User: A tyrosine on one helix of Protein yqjC, from Burkholderiaceae, marks the site where a 78-residue minibinder is modelled to sit.

Target sequence: MRRILAAATLSVLATSAFANANSDTCQQKQDKISQQIEYARAHGNTAQVRGLQTALDQTRKNCSDASLEKRRQHRITQAQAKVESREADLKKAQDKNDSPKKIASRQRKLDEAREELKRAQEPVSP

Starting binder: MKEKISFKEFMEKLIPKQAPFFKKVEKNPGKSAKEILKEYAKVLEELKEELEDVLTEEQKEYLFDIKSDLEYDASHNQ

In silico complex, binder last:
């Protein structure tokens, strides 16, 4: 019971934990996992070392331009949804005549979401 | 106002948050990957809130990207 499920979970933990998906190539992802292995090894976290080694192997096998693009598209979709949510929050606060401070807070959160969307949409060039 | 942390310091705070989940996977092989990944995403959000004043914009983007990838994988892994 069984190393297959454990290996998939470990791979996702590691690759998801340190991806800078807008700027990372598959090689950069591998390099970052290798740095994590050295950190875990230096601190005696043997379970983490083993898990990160599995994640490195999975990234070498499975990371491709196509897989990076799928994850990039997901991040764009999530960022778009966040902008829409923040727009609704701001509109609701305005419609309710909430305090100027609360309206300003909703505006800042909307501005952050728009910046996240803009960064998610920017092309990445190695 | 607090100083921003370096990327190395950010990693040093982030990597230990992963270690319990690697151990949890080894000790609980029947536990759903989806559940483990969701627990980890929650820990990352808590870390983001804890460090919000000292995180650079690049580091905040890093956590957003990680969280989005975890949600993607939790939804697509069975």

How should I read the results of changing this binder?

Model: The structures are computed, and every effect on binding is an estimate drawn from them, with no experimental test.

User: What happens with F21Y and Y72S?

Model: Binder Phe21, in helix 1, rests on target Leu13, and Tyr72, in helix 3, lies against target Arg71 and His74. Predicted binding is essentially unchanged, so the starting design remains the current lead. Tyr21 keeps the leucine contact, while Ser72 only grazes His74. The large ring at 72 seems dispensable in this setting.

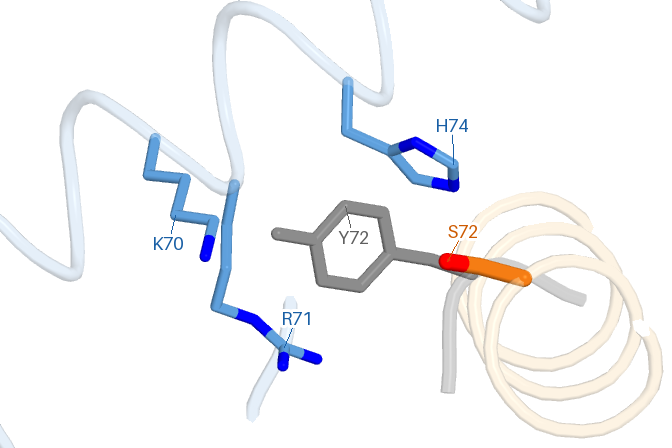
Y72S beside target Lys70, Arg71 and His74, with the old side chain gray, the new one orange and target residues blue. Dashes in these pictures mark polar contacts in a single prediction; some don't hold up in repeat predictions, and the text doesn't count them.

User: What about F22L with D73T?

Model: Binder Phe22 nestles among target residues including Leu13, Gln48, Gly51 and Leu52. Asp73 hydrogen-bonds to target Ser16 and forms a salt bridge with Arg71. The mutant ranks lower. It cannot be placed reliably, and either a poorer hydrophobic fit or the missing charge could be responsible.

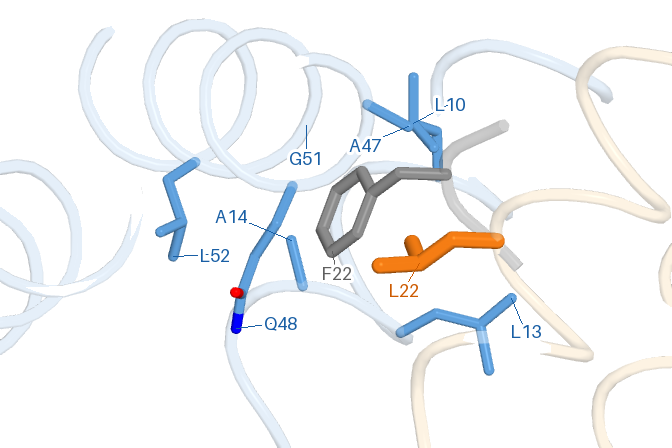
F22L among target Leu13, Gln48, Gly51 and Leu52.

User: And A19E with F21L?

Model: Binder Ala19 brushes target Asn45 and Gln48, and Phe21 meets target Leu13. This pair comes out about level and is not kept. Glu19 settles against Asn45, and Leu21 still reaches Leu13, suggesting that this contact needs no aromatic ring.

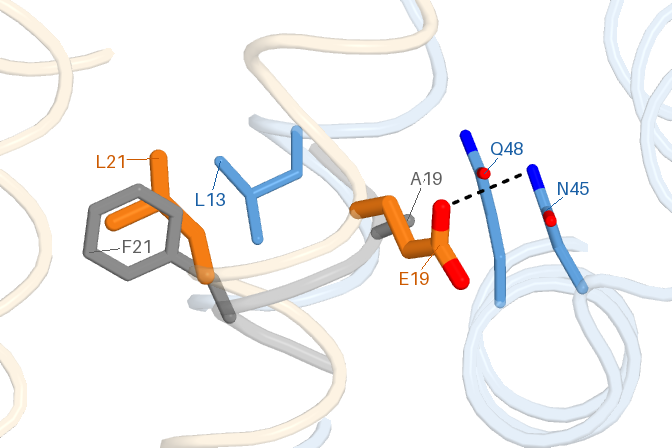
A19E and F21L with target Leu13, Asn45 and Gln48.

User: What does D65F do?

Model: Binder Asp65, in helix 3, makes a salt bridge with target Arg75. Predicted binding holds steady, and the current lead stays. Phe65 lies against target Arg75 and Ala120, so nonpolar contact may make up for the lost charge pair.

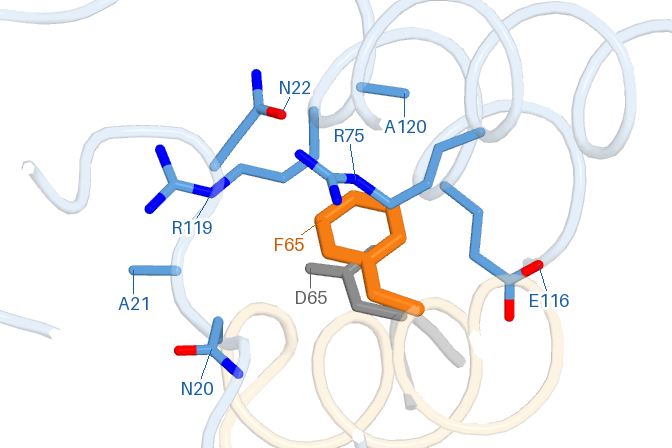
D65F near target Arg75 and Ala120.

User: How do K31M and E61Q fare?

Model: Binder Lys31, in a loop, has no lasting contact. Glu61, in helix 3, hydrogen-bonds to target Asn22 and touches Arg119. The mutant comes out ahead and becomes the current lead. Met31 skims target Thr9, while Gln61 meets target Glu116 and Arg119. Removing a negative charge near Glu116 may help, but neither change is tested alone.

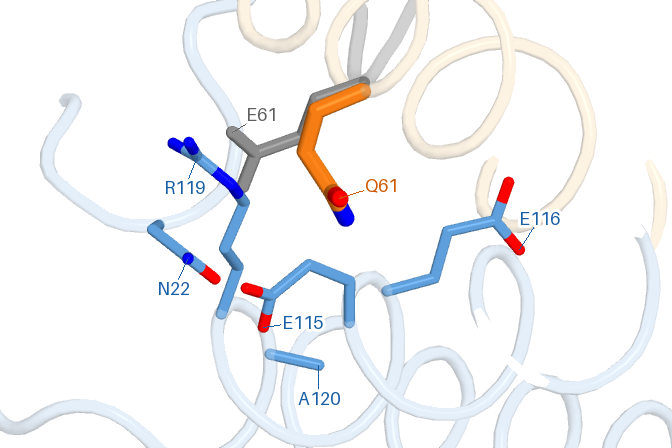
E61Q with target Asn22, Glu116 and Arg119.

User: What if K23E and E35K are added?

Model: Binder Lys23 just reaches target Ala47, and Glu35, in helix 2, has no regular partner. The ranking hardly moves, and neither change is carried forward. Glu23 is as marginal as before and Lys35 stays unengaged, which may be why both charge reversals are tolerated.

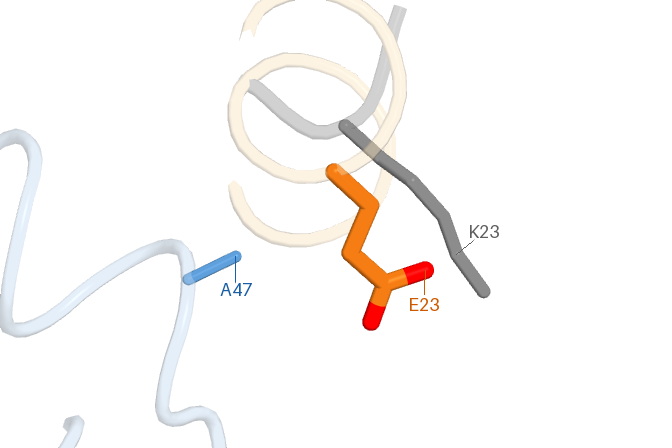
K23E beside target Ala47.

User: And E26R with M31K?

Model: Binder Glu26, in helix 1, touches target Ala47 and forms a salt bridge with Arg50, while Met31 skims target Thr9. By the model, this mutant is less likely to bind. Arg26 puts a positive charge beside Arg50, and Lys31 loses the light contact. Repulsion is a plausible cause, though the reversion at 31 may contribute.

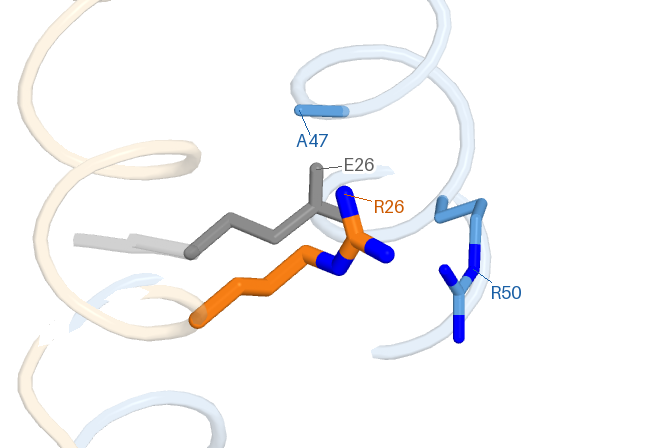
E26R with target Ala47 and Arg50.

User: What about M31K with A33L?

Model: Binder Met31 has its faint contact with target Thr9, and Ala33, in helix 2, has no consistent contact in the current lead. Predicted binding is reduced. Leu33 reaches target Thr9 and Val12, and Lys31 grazes Thr9, but binder Ile15 loses its contacts with target Gln36 and Gln48. The added bulk may disturb helix 1, although losing methionine could also matter.

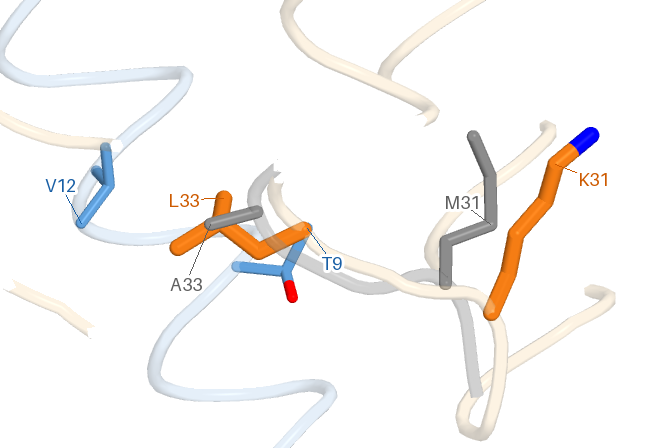
A33L and M31K near target Thr9 and Val12.

User: How does F22V with I66T compare?

Model: Binder Phe22 covers the target patch around Gly51 and Leu52, and Ile66, in helix 3, leans on target Ser16. The mutant ranks far lower. No dependable arrangement emerges to explain why. Glycine leaves room on a helix surface that a ring may fill better than valine, but the more polar Thr66 could share the blame.

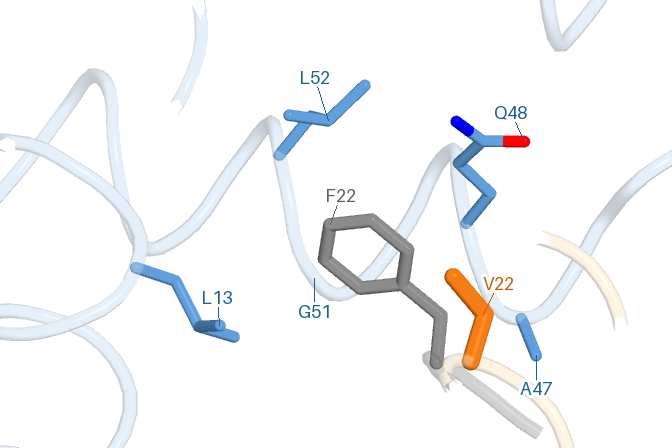
F22V, overlaid on the current lead's pose, with target Gln48, Gly51 and Leu52.

User: What do K23L and E26Q do?

Model: Binder Lys23 brushes target Ala47, and Glu26 pairs with target Arg50. Together the changes are predicted to diminish binding. Leu23 remains peripheral, Gln26 trades the salt bridge for a hydrogen bond, and binder Phe22 loses target Leu13 and Leu52. Alongside E26R, this suggests that position 26 benefits from a negative charge, though neither mutant isolates it.

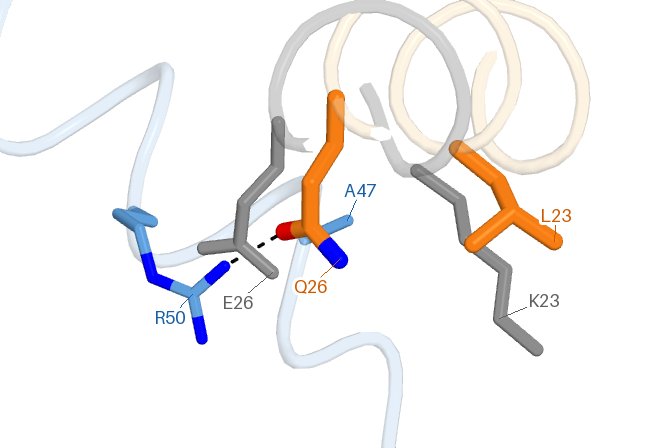
E26Q and K23L beside target Ala47 and Arg50.

User: And I36V with Y72R?

Model: Binder Ile36, in helix 2, contacts target Thr9, while Tyr72 spans target Lys70, Arg71 and His74. This mutant comes out behind. The binder moves, with Val36 touching target Ala6 and Thr9, and Arg72 close to target Arg71. Those neighbouring positive charges may account for the setback.

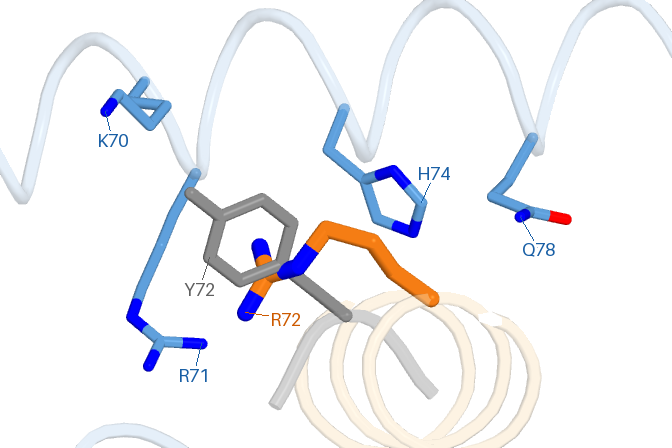
Y72R with target Lys70, Arg71 and His74.

User: What happens with E71L and Y72L?

Model: Binder Glu71 hydrogen-bonds to target Gln78, and Tyr72 lies along target Lys70, Arg71 and His74. Predicted binding is sharply reduced. The complex is too uncertain to show new contacts, but a pair of leucines may suit this polar, basic surface poorly.

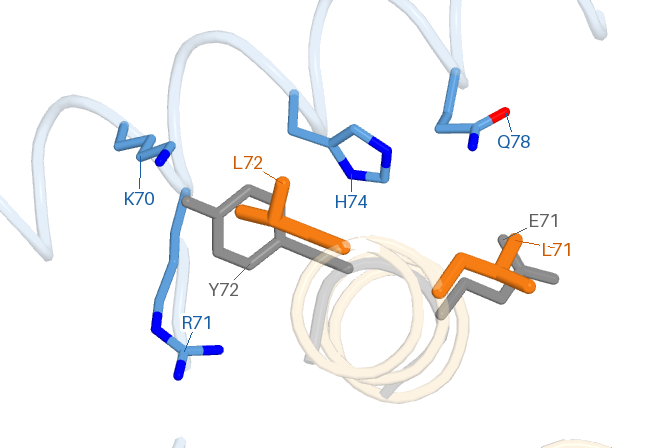
Y72L and E71L near target Lys70, Arg71, His74 and Gln78.

User: What about K60Q and Y62H?

Model: In binder helix 3, Lys60 grazes target Glu112. Tyr62 rests on target Phe18, Ala19 and Asn20 and hydrogen-bonds to the Phe18 backbone. The model makes this mutant much less likely to bind. Its placement is unresolved. Histidine may be too short to replace tyrosine's contacts, though K60Q cannot be excluded as a cause.

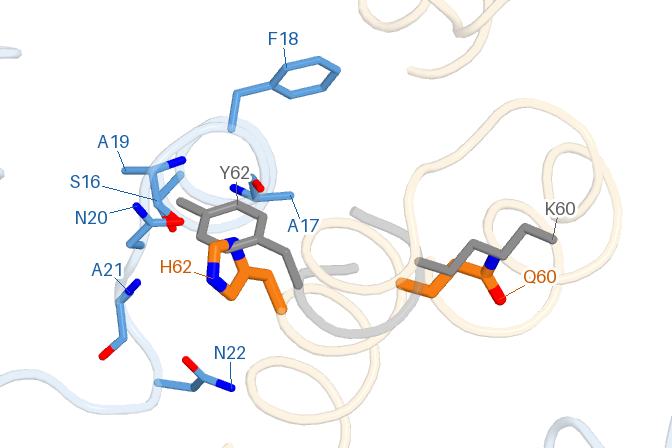
Y62H and K60Q with target Phe18, Ala19 and Asn20.

User: How do F22L and I66R fare?

Model: Binder Phe22 sits over target Gly51 and its neighbours, and Ile66 meets target Ser16. The pair comes out far behind, with no trustworthy structure. Every mutant replacing Phe22 has fallen back, hinting that the ring matters, but fitting a charged arginine at 66 may carry its own cost.

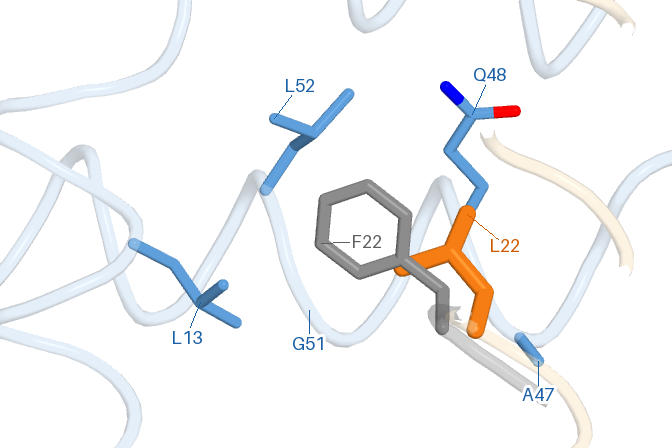
F22L, superimposed on the current lead's pose, with target Gln48, Gly51 and Leu52.

User: And G30S with Y72H?

Model: Binder Gly30 is a loop residue with no persistent contact, and Tyr72 touches target Lys70, Arg71 and His74. These changes are predicted to diminish binding greatly. The binder repositions, His72 keeps Lys70 and His74 but loses Arg71, and Ser30 finds no partner. Since serine at 72 is tolerated in the earlier pair, the contacts do not explain so large a drop. Losing glycine's flexibility may contribute.

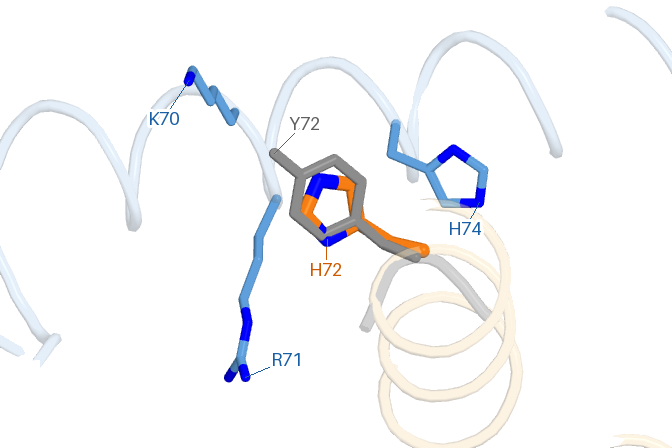
Y72H beside target Lys70, Arg71 and His74.

User: What does Y40R do?

Model: Binder Tyr40, in helix 2, makes only glancing contact with target Ser16. The change is predicted to boost binding greatly, and this mutant becomes the current lead. Arg40 hydrogen-bonds to target Gln36, and the binder settles into a different position. Its Phe7 and Met11 gain target Gln35, and Met11 also meets target Tyr39, while binder Tyr62 leaves target Ala19 and Asn20. This single change earns the credit, probably because a long hydrogen-bond donor favors a fit along that target helix.

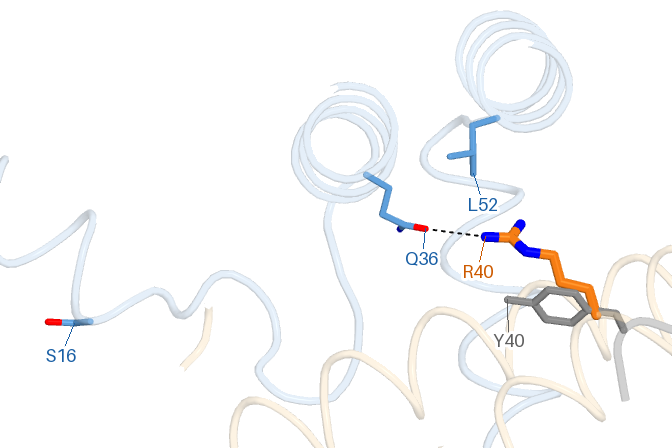
Y40R with target Ser16, Gln36 and Leu52.

User: What about E35K with E71T?

Model: In the current lead, neither binder Glu35 nor Glu71 holds a stable contact. Predicted binding is improved, and both changes are kept. Thr71 hydrogen-bonds to target His74, while Lys35 stays unengaged. Binder Leu14 also gains target Gln36, and Ile15 gains target His43. Threonine seems the likelier contributor, since the earlier pair containing E35K ranks level, but it is not tested alone.

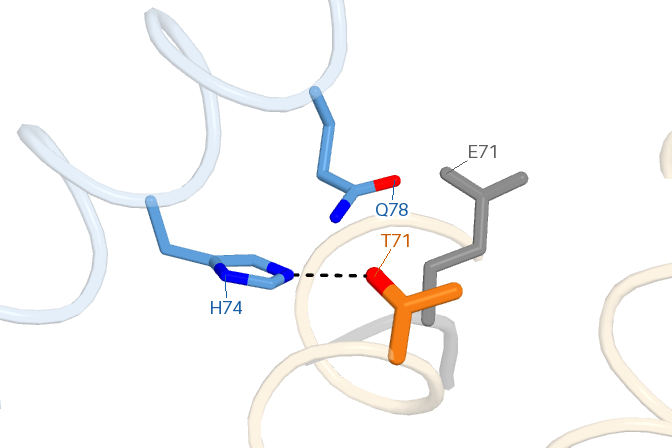
E71T near target His74 and Gln78.

User: Which design is best overall?

Model: The one carrying K31M, E35K, Y40R, E61Q and E71T ranks far higher than the start, and its interface is predicted with confidence.

Its sequence: MKEKISFKEFMEKLIPKQAPFFKKVEKNPGMSAKKILKERAKVLEELKEELEDVLTEEQKQYLFDIKSDLTYDASHNQ

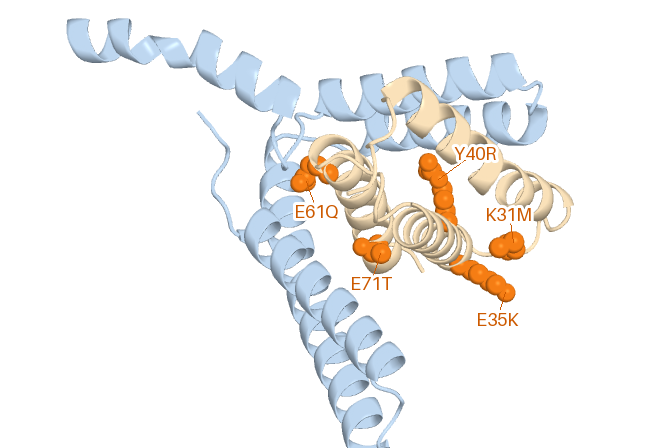
The whole final complex, with the target pale blue, the binder pale orange and side chains that differ from the start as orange spheres.

User: What does this target want from a binder?

Model: The predictions favor a hydrophobic face on binder helix 1, with Phe7, Met11, Leu14 and Ile15 along the target helix bearing Gln36 and Tyr39, and an aromatic ring at 22 over target Gly51. The clearest gain comes from arginine at binder position 40, reaching target Gln36.

Around that core, they favor acidic binder residues facing basic target ones: Glu26 with Arg50, Asp69 with Lys29 and Arg71, and Asp73 with Arg71. In helix 3, Tyr62 hydrogen-bonds to target Gln36, while a small polar Thr71 and Tyr72 engage target His74. Binder Met31 and Gln61 are favored as a pair, although neither has a clear contact in the final interface.

The predictions disfavor positive charges facing target Arg50 or Arg71, leucines at both 71 and 72, and smaller side chains at 22 or 62. Polar replacements for binder Ile66 and the combination of G30S with Y72H also call for caution. All these warnings come from paired changes, so the cost at any one position remains an inference.